# Mutating a minibinder against peptide deformylase

The binder covers a surface of flowering-plant peptide deformylase made mostly of loops, where nonpolar side chains lie among charged ones and exposed backbone.

Target sequence: MNSLLFFISALQIIVLEDTKEYISYDQKDVIKAQERRPFDLLVILNPKLKKKGNRTAFFFEGCLSVDGFRAVVERHLQVEVTGLSRDGKPIKVDASGWKARILQHECDHLDGTLYVDKMVPRTFRTVQNIDLPLAVGCPKLGAR

Starting binder, 63 residues: MKRLYLLALKDDSFEDVDGVEEVDLDDPAFEEFKEILRKYRGKVKLSVEGNYIVIEYDEDDPQ

A model of the two together, with the target as the first chain:
Amino acid sequence: MNSLLFFISALQIIVLEDTKEYISYDQKDVIKAQERRPFDLLVILNPKLKKKGNRTAFFFEGCLSVDGFRAVVERHLQVEVTGLSRDGKPIKVDASGWKARILQHECDHLDGTLYVDKMVPRTFRTVQNIDLPLAVGCPKLGAR
Amino acid sequence: MKRLYLLALKDDSFEDVDGVEEVDLDDPAFEEFKEILRKYRGKVKLSVEGNYIVIEYDEDDPQ
């Protein structure tokens, strides 16, 4: 008599892109501070993220599942993500700046983590109010 | 349809400014708020009512 034990894992996928058009909707000083640059569509299957170095930055984040709100989140400035391309080949992505932030944000979703789990207290606000000053005692926006 | 109310007080620094909310991260309602966001992702409606953030969702229509 044979016994067979199976472990079934769901396929995890992240899909991200940042076009010149998407970036053009923000002010140039903001884009520069974010180190935000366009990149072509990136598909990573079963991504595993590794944070690199100890430098971080504080910026507002939002996502569609928390519509109409933003909050400040601290993220690493550099990451490495490994996984499979949509063709099934091993890939390694080294990212910095805004791309690194997006990758950390999207990989968190796969673990059931939303930005509200990591946000700086007292920075959760409606999108209409993101330009208001941060409360006394909040970290300054930008890189550390 | 269900509604969860999350108490979110204004910071004293922003008197009379709606939508700048101070949520108690240790409030049990905040944990429930996050669970609803995860379970009904993309199918919730968020709004502000006075000192409350309100999340509306259809309990029978999870993600």

All structures and outcomes here are computed, so each verdict reflects a predicted interface and no measured affinity. Each variant is made from the template, the best design so far, and compared with it. Mutated residues belong to the binder, and the partners they contact belong to the target.

## Lys34Asn

In the binder's helix, Lys34 rests on Val116 and forms a salt bridge with Asp117. Could Lys34Asn weaken the interaction?

Prediction: Yes, it likely weakens it greatly. No reliable binding arrangement emerges, perhaps because short, neutral asparagine replaces neither lysine's reach nor its charge.

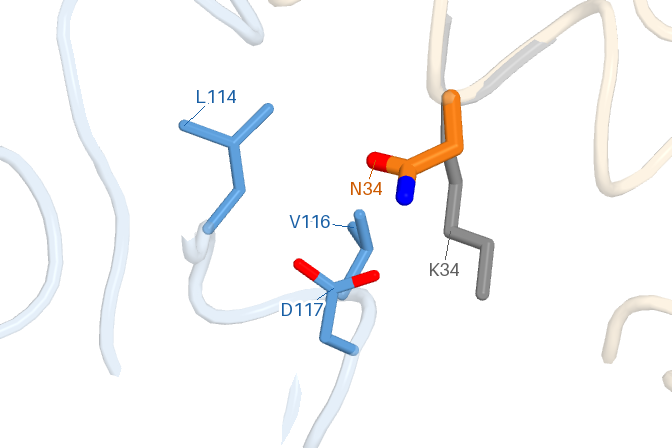
Lys34Asn overlaid on the template's pose near target Leu114, Val116 and Asp117, with the old side chain gray, the new orange and target residues blue. These views use one predicted model apiece and draw its polar contacts as dashes; a bond that most other predictions lack is treated as absent in the text.

## Glu21Leu

Glu21, in the second strand, makes a backbone-to-backbone hydrogen bond with Phe124. Does Glu21Leu give better affinity than the template has?

Prediction: Yes, better affinity. The bond persists, and binder Phe14 gains contact with target Leu132. A nonpolar side chain may suit the aromatic neighborhood better than a charged one. This variant becomes the template.

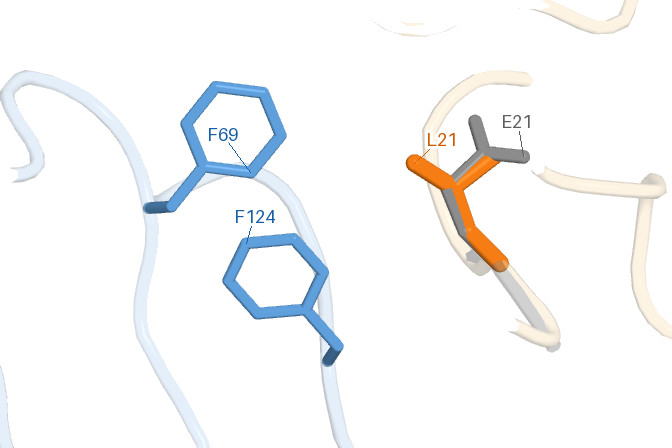
Glu21Leu beside target Phe69 and Phe124.

## Leu37Lys

Helix residue Leu37 sits against Val66 and Leu114. Does Leu37Lys strengthen the binder's hold?

Prediction: No, binding gets much weaker. The binder cannot be placed with confidence, plausibly because burying a charge against nonpolar residues is costly.

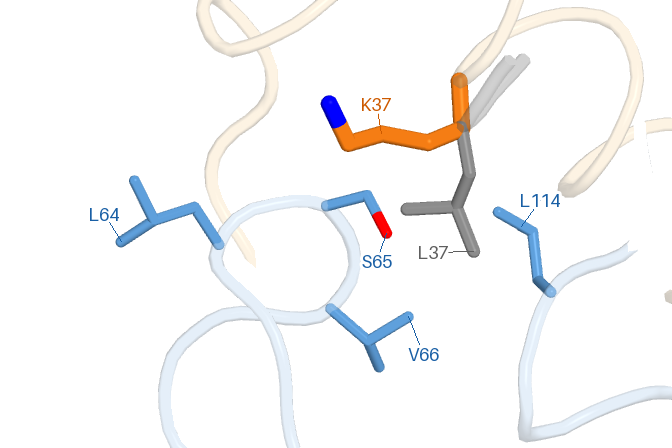
Leu37Lys with target Leu64, Ser65, Val66 and Leu114.

## Asp18Glu, Leu21Ala and Ile53Met

Asp18 and Leu21 make backbone hydrogen bonds with Asn129 and Phe124, respectively, while Ile53, in the fourth strand, touches Phe69 and Phe124. Would adopting Asp18Glu, Leu21Ala and Ile53Met improve the binder?

Prediction: No, a setback. Those contacts survive and binder Val23 reaches target Met119, but binder Val17, Leu37 and Arg38 lose packing. The interface may shift, though no single mutation can be blamed.

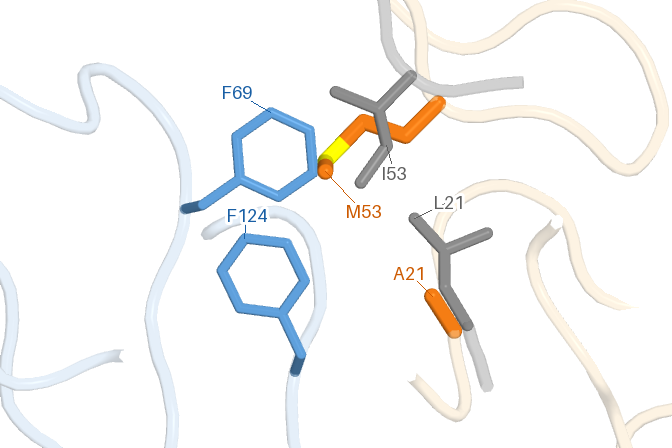
Leu21Ala and Ile53Met beside target Phe69 and Phe124.

## Glu22Gln

Strand residue Glu22 lies against Arg122 and forms a salt bridge with it. How does Glu22Gln affect recognition of the target?

Prediction: Recognition looks essentially the same. Glutamine keeps the packing without the salt bridge, suggesting that this charge pair adds little.

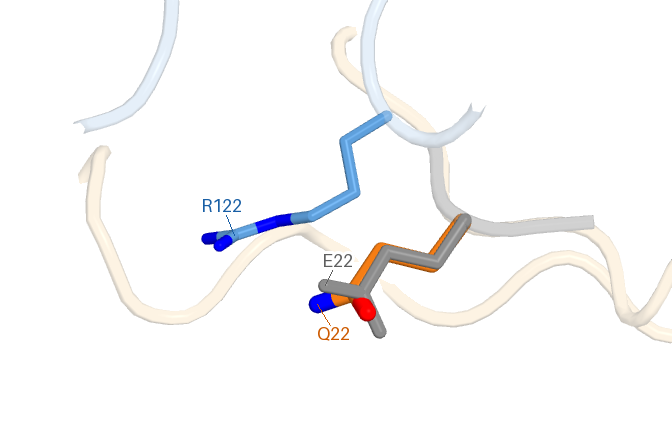
Glu22Gln beside target Arg122.

## Leu37Glu

Leu37 meets the nonpolar pair Val66 and Leu114. Does the Leu37Glu variant outperform the template at binding?

Prediction: No, it underperforms badly. No convincing complex emerges. Both charges fare poorly here, so the patch probably needs a hydrophobic partner.

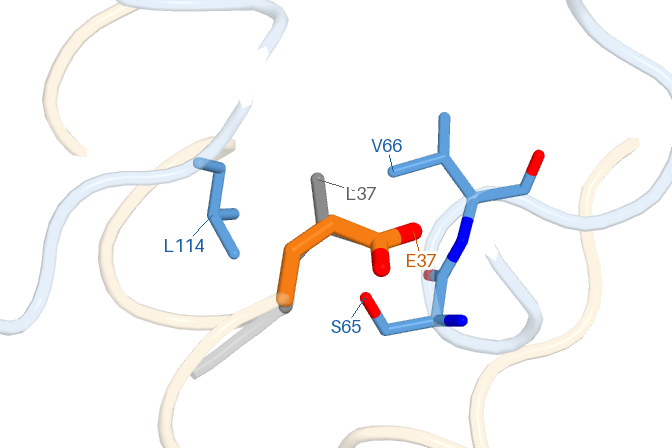
Leu37Glu overlaid on the template's pose near target Ser65, Val66 and Leu114.

## Ser13Met and Glu22Tyr

Loop residue Ser13 hydrogen-bonds to Arg122, the salt-bridge partner of Glu22. Could Ser13Met with Glu22Tyr weaken the interaction?

Prediction: Unlikely; it should stay similar. Met13 touches Ala135 and Tyr22 lies against Arg122. Packing may offset the lost polar interactions, or these may matter little.

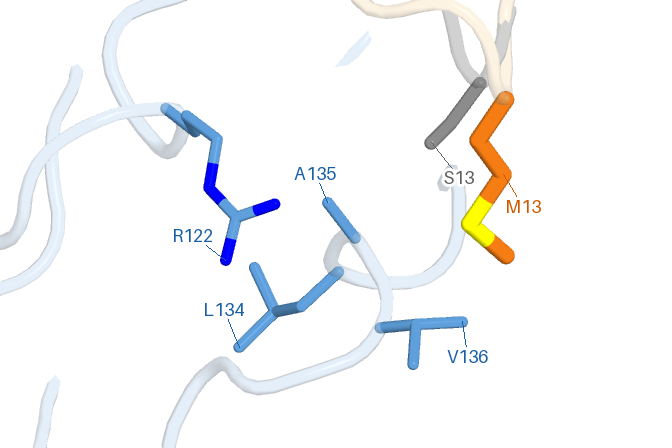
Ser13Met with target Arg122, Leu134, Ala135 and Val136.

## Leu37Thr

Leu37 extends from the helix to Val66 and Leu114. Does Leu37Thr give better affinity than the template has?

Prediction: No, poorer affinity. Threonine only grazes Ser65 and Leu114. It seems less disruptive than a charged residue, but too small and polar to replace leucine.

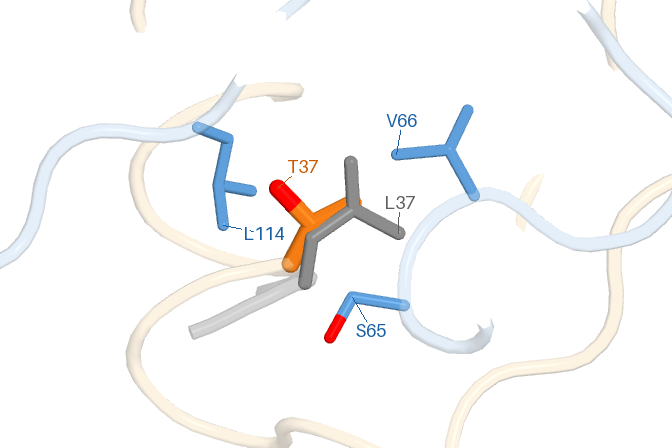
Leu37Thr with target Ser65, Val66 and Leu114.

## Leu25Arg and Ile53Ser

Loop residue Leu25 touches Pro121, and Ile53 contacts the rings of Phe69 and Phe124. Do Leu25Arg and Ile53Ser strengthen the binder's hold?

Prediction: No, binding gets far weaker. The binder's placement becomes uncertain. Lost hydrophobic packing is a likely cause, through either mutation or both.

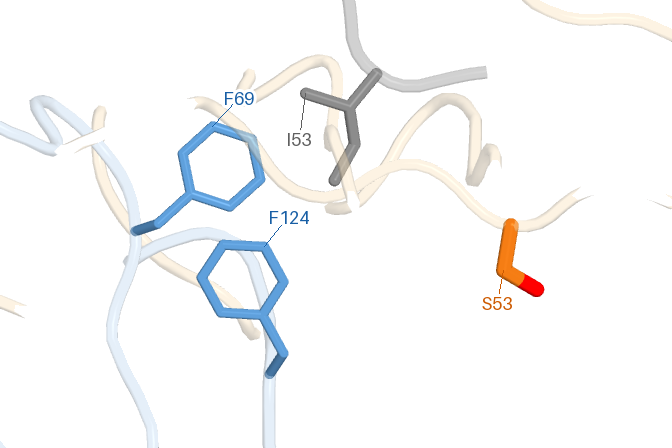
Ile53Ser overlaid on the template's pose near target Phe69 and Phe124.

## Phe30Ile

Helix residue Phe30 leans on Met119. Would swapping the template for the Phe30Ile variant improve the binder?

Prediction: No, a step back. Isoleucine makes no lasting target contact, probably because it lacks the ring's reach.

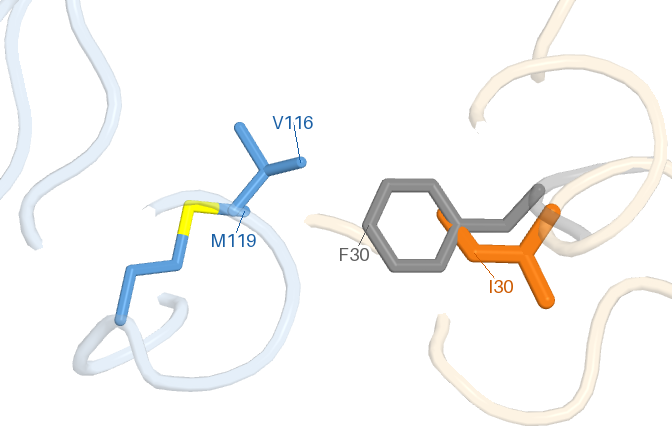
Phe30Ile with target Val116 and Met119.

## Asp11Tyr, Leu21Asp and Lys34Tyr

Loop residue Asp11 pairs with Arg122, Leu21 bonds to Phe124's backbone, and Lys34 touches Val116 while pairing with Asp117. How do Asp11Tyr, Leu21Asp and Lys34Tyr affect recognition?

Prediction: Recognition suffers greatly. No dependable complex is found. Removing salt bridges and putting a charge near target Phe124 could each contribute.

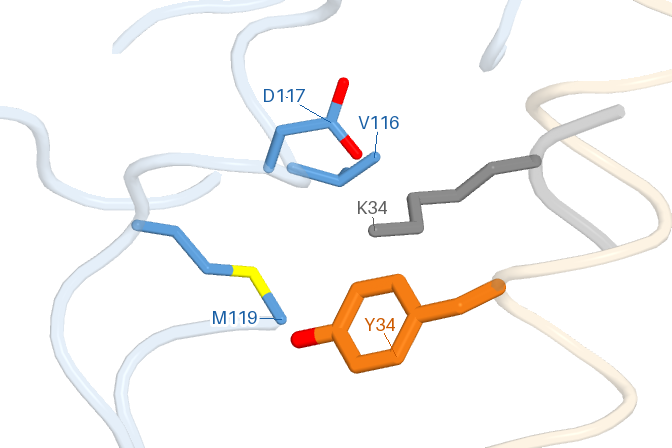
Lys34Tyr with target Val116, Asp117 and Met119.

## Ser13Glu and Glu22Val

Ser13 and Glu22 both engage Arg122, by hydrogen bond and salt bridge, respectively. Does the variant with Ser13Glu and Glu22Val outperform the template?

Prediction: Yes, it outperforms. Glu13 forms a salt bridge with Arg122, touches Ala135 and Val136, and hydrogen-bonds to Val136's backbone. Val22 only brushes Arg122. Broader loop contact may help, although neither mutation is tested alone. Both enter the template.

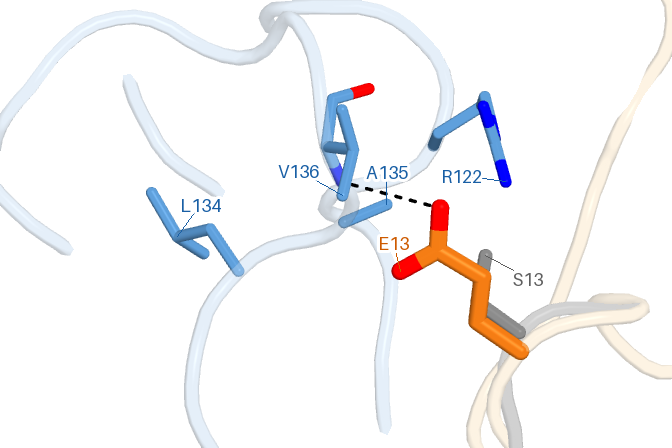
Ser13Glu with target Arg122, Leu134, Ala135 and Val136.

## Asp11Glu, Glu13Ser and Arg38Ser

Asp11 and Glu13 pair with Arg122, and Glu13 also contacts Ala135 and Val136. Helix residue Arg38 bonds to Gly112's backbone, touches Leu114 and pairs with Asp117. Could Asp11Glu, Glu13Ser and Arg38Ser weaken the interaction?

Prediction: Yes, they likely weaken it severely. The binder has no clear placement. The serines are probably too short to maintain those contacts, but the mutations' effects cannot be separated.

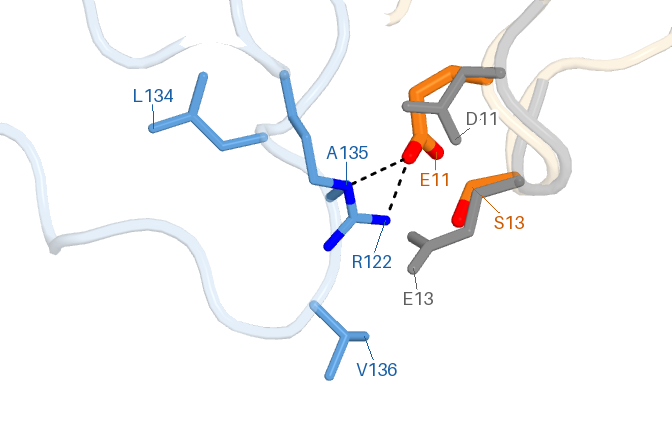
Glu13Ser and Asp11Glu with target Arg122, Ala135 and Val136.

## Val23Ile

Val23, just past the second strand, scarcely reaches Phe124. Does Val23Ile give better affinity than the template has?

Prediction: Yes, better affinity. Binder Ile23 and Leu21 now both pack against target Phe124. Binder Arg38 gains packing with Gly112, while Ile53 loses contact with Phe69. The extra carbon plausibly fills space beside the Phe124 ring. This variant becomes the template.

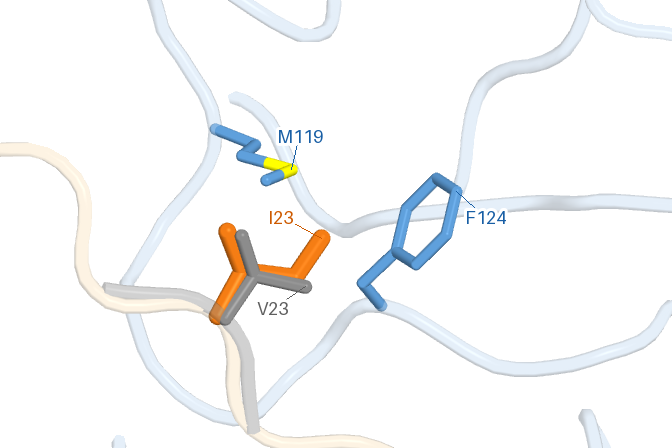
Val23Ile beside target Met119 and Phe124.

## Glu13Tyr

Glu13 pairs with Arg122, touches Ala135 and Val136, and bonds to the latter's backbone. Does Glu13Tyr strengthen the binder's hold?

Prediction: No, binding stays roughly where it is. Tyrosine keeps only the packing, and binder Phe14 gains contact with target Pro133. Covering this loop may matter more than carrying a charge.

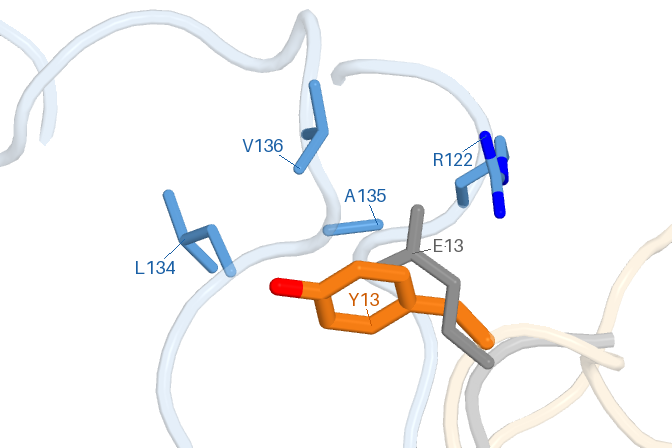
Glu13Tyr with target Arg122, Ala135 and Val136.

## Val20Tyr

Val20, in the second strand, nestles against Arg125 and Asn129. Would adopting Val20Tyr improve the binder?

Prediction: No, a large setback. Tyrosine hydrogen-bonds to Arg125 and the backbones of Arg122 and Ala135, and lies against Arg125 and Leu132. However, binder Phe14 and Leu21 lose their packing with Leu132 and Phe124, respectively. The contacts alone do not explain so large a drop; the bulky ring may crowd its neighbors.

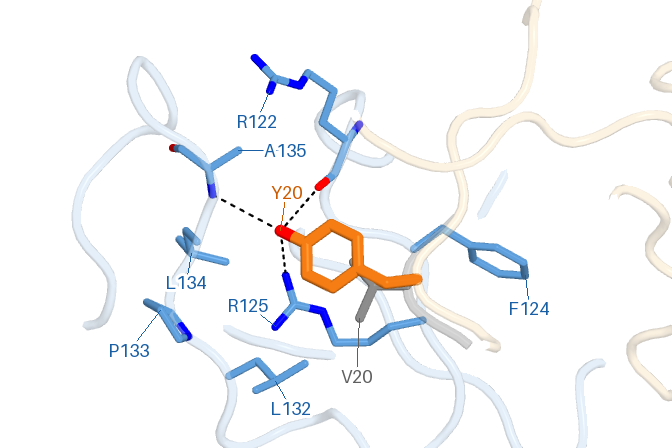
Val20Tyr among target Arg122, Phe124, Arg125, Leu132 and Ala135.

## Glu13Asp, Val22Pro and Phe30Tyr

Glu13 engages Arg122, Ala135 and Val136, Val22 has no consistent partner, and Phe30 touches Met119. How do Glu13Asp, Val22Pro and Phe30Tyr affect recognition?

Prediction: Recognition suffers sharply. Asp13 lacks the salt bridge, Pro22 touches Arg122, and Tyr30 adds a hydrogen bond to Val116's backbone. Binder Ile23 gains a backbone bond with Pro121, but Leu21 and Arg38 lose packing. Proline may distort the strand, though its effect is not isolated.

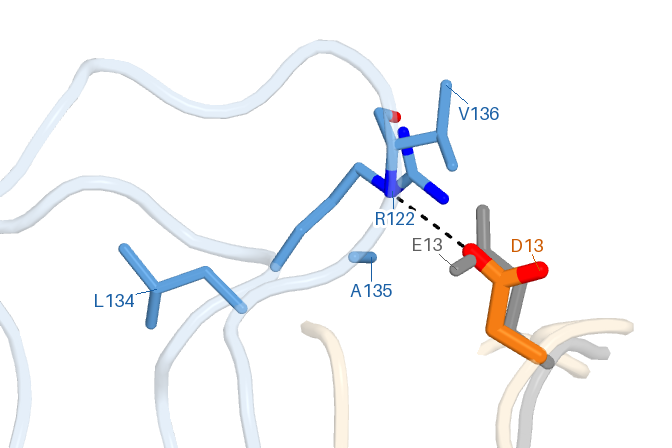
Glu13Asp with target Arg122, Ala135 and Val136.

## Asp18Glu, Leu25Lys and Lys34Leu

Asp18 makes a backbone bond with Asn129, Leu25 skims Met119 and Pro121, and Lys34 engages Val116 and Asp117. Does the variant with Asp18Glu, Leu25Lys and Lys34Leu outperform the template?

Prediction: No, it underperforms. Glu18 keeps the bond, Lys25 touches Met119 and bonds to its backbone, and Leu34 still meets Val116. Position 34 loses its salt bridge, and binder Leu37 and Arg38 lose packing, suggesting a loosened helix without singling out one mutation.

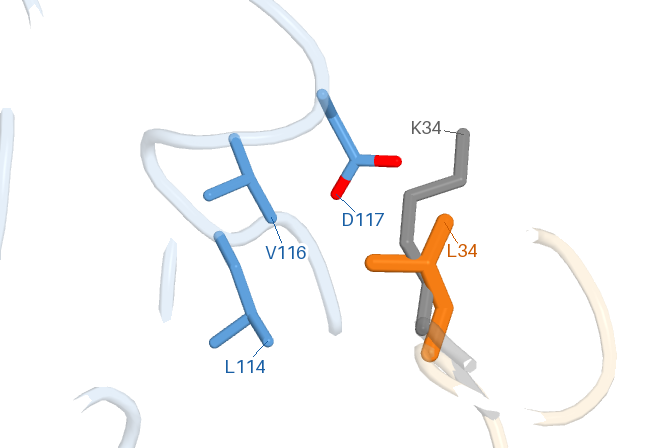
Lys34Leu with target Leu114, Val116 and Asp117.

## Arg3Lys, Leu9Glu and Lys43Gly

Arg3, in the first strand, and loop residues Leu9 and Lys43 make no sustained target contact. Could Arg3Lys, Leu9Glu and Lys43Gly weaken the interaction?

Prediction: Unlikely; they should strengthen it. The new residues also lack steady partners, so contacts do not explain the gain. All three enter the template.

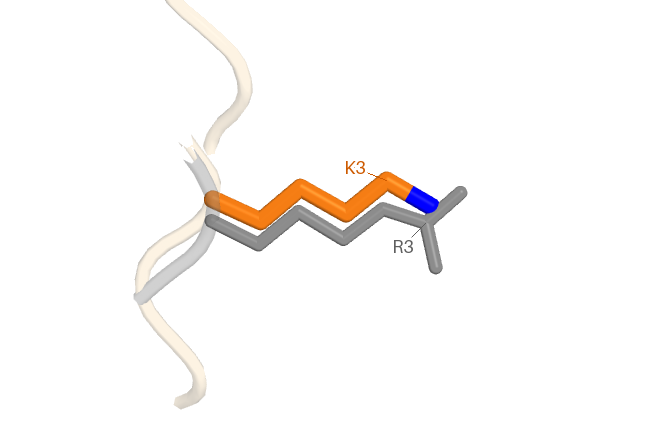
Arg3Lys, with no target residue close enough to draw.

## What the target wants from a binder

The best design carries Arg3Lys, Leu9Glu, Ser13Glu, Glu21Leu, Glu22Val, Val23Ile and Lys43Gly. Its interface is confidently modelled, and it is predicted to bind far better than the starting design.

Best sequence: MKKLYLLAEKDDEFEDVDGVLVIDLDDPAFEEFKEILRKYRGGVKLSVEGNYIVIEYDEDDPQ

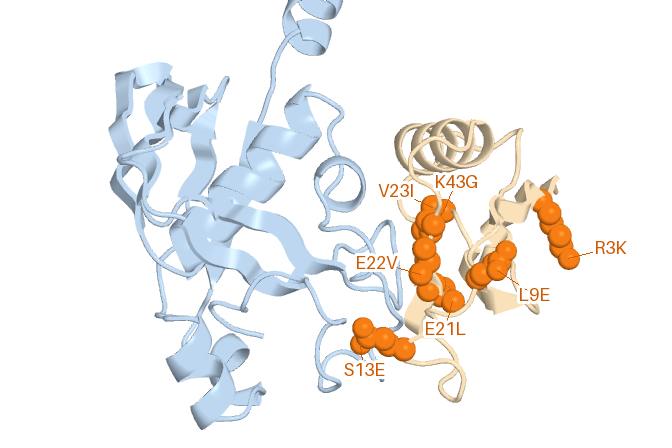
The whole final complex, with the target pale blue, the binder pale orange and side chains that differ from the start as orange spheres.

The predictions favor a binder strand whose Gly19 and Leu21 pair with the backbone of target Thr126 and Phe124. Nonpolar Leu21, Ile23 and Ile53 surround the Phe124 ring, while binder Leu46 and Val48 cover target Phe69. Position 20 does far better with compact valine than with tyrosine.

Along the helix, they favor Phe30 reaching target Met119, hydrophobic Leu37 against target Val66 and Leu114, and positive Lys34 and Arg38 beside target Asp117. In the binder's loop, Asp11 and Glu13 meet target Arg122 and Phe14 covers target Leu132. Positions 13 and 22 tolerate several side chains.

The predictions argue against charged or small polar residues at 37, asparagine at 34 and a shorter side chain at 30. Proline at 22 and serine at 38 or 53 are also suspect, although these appear only alongside other mutations.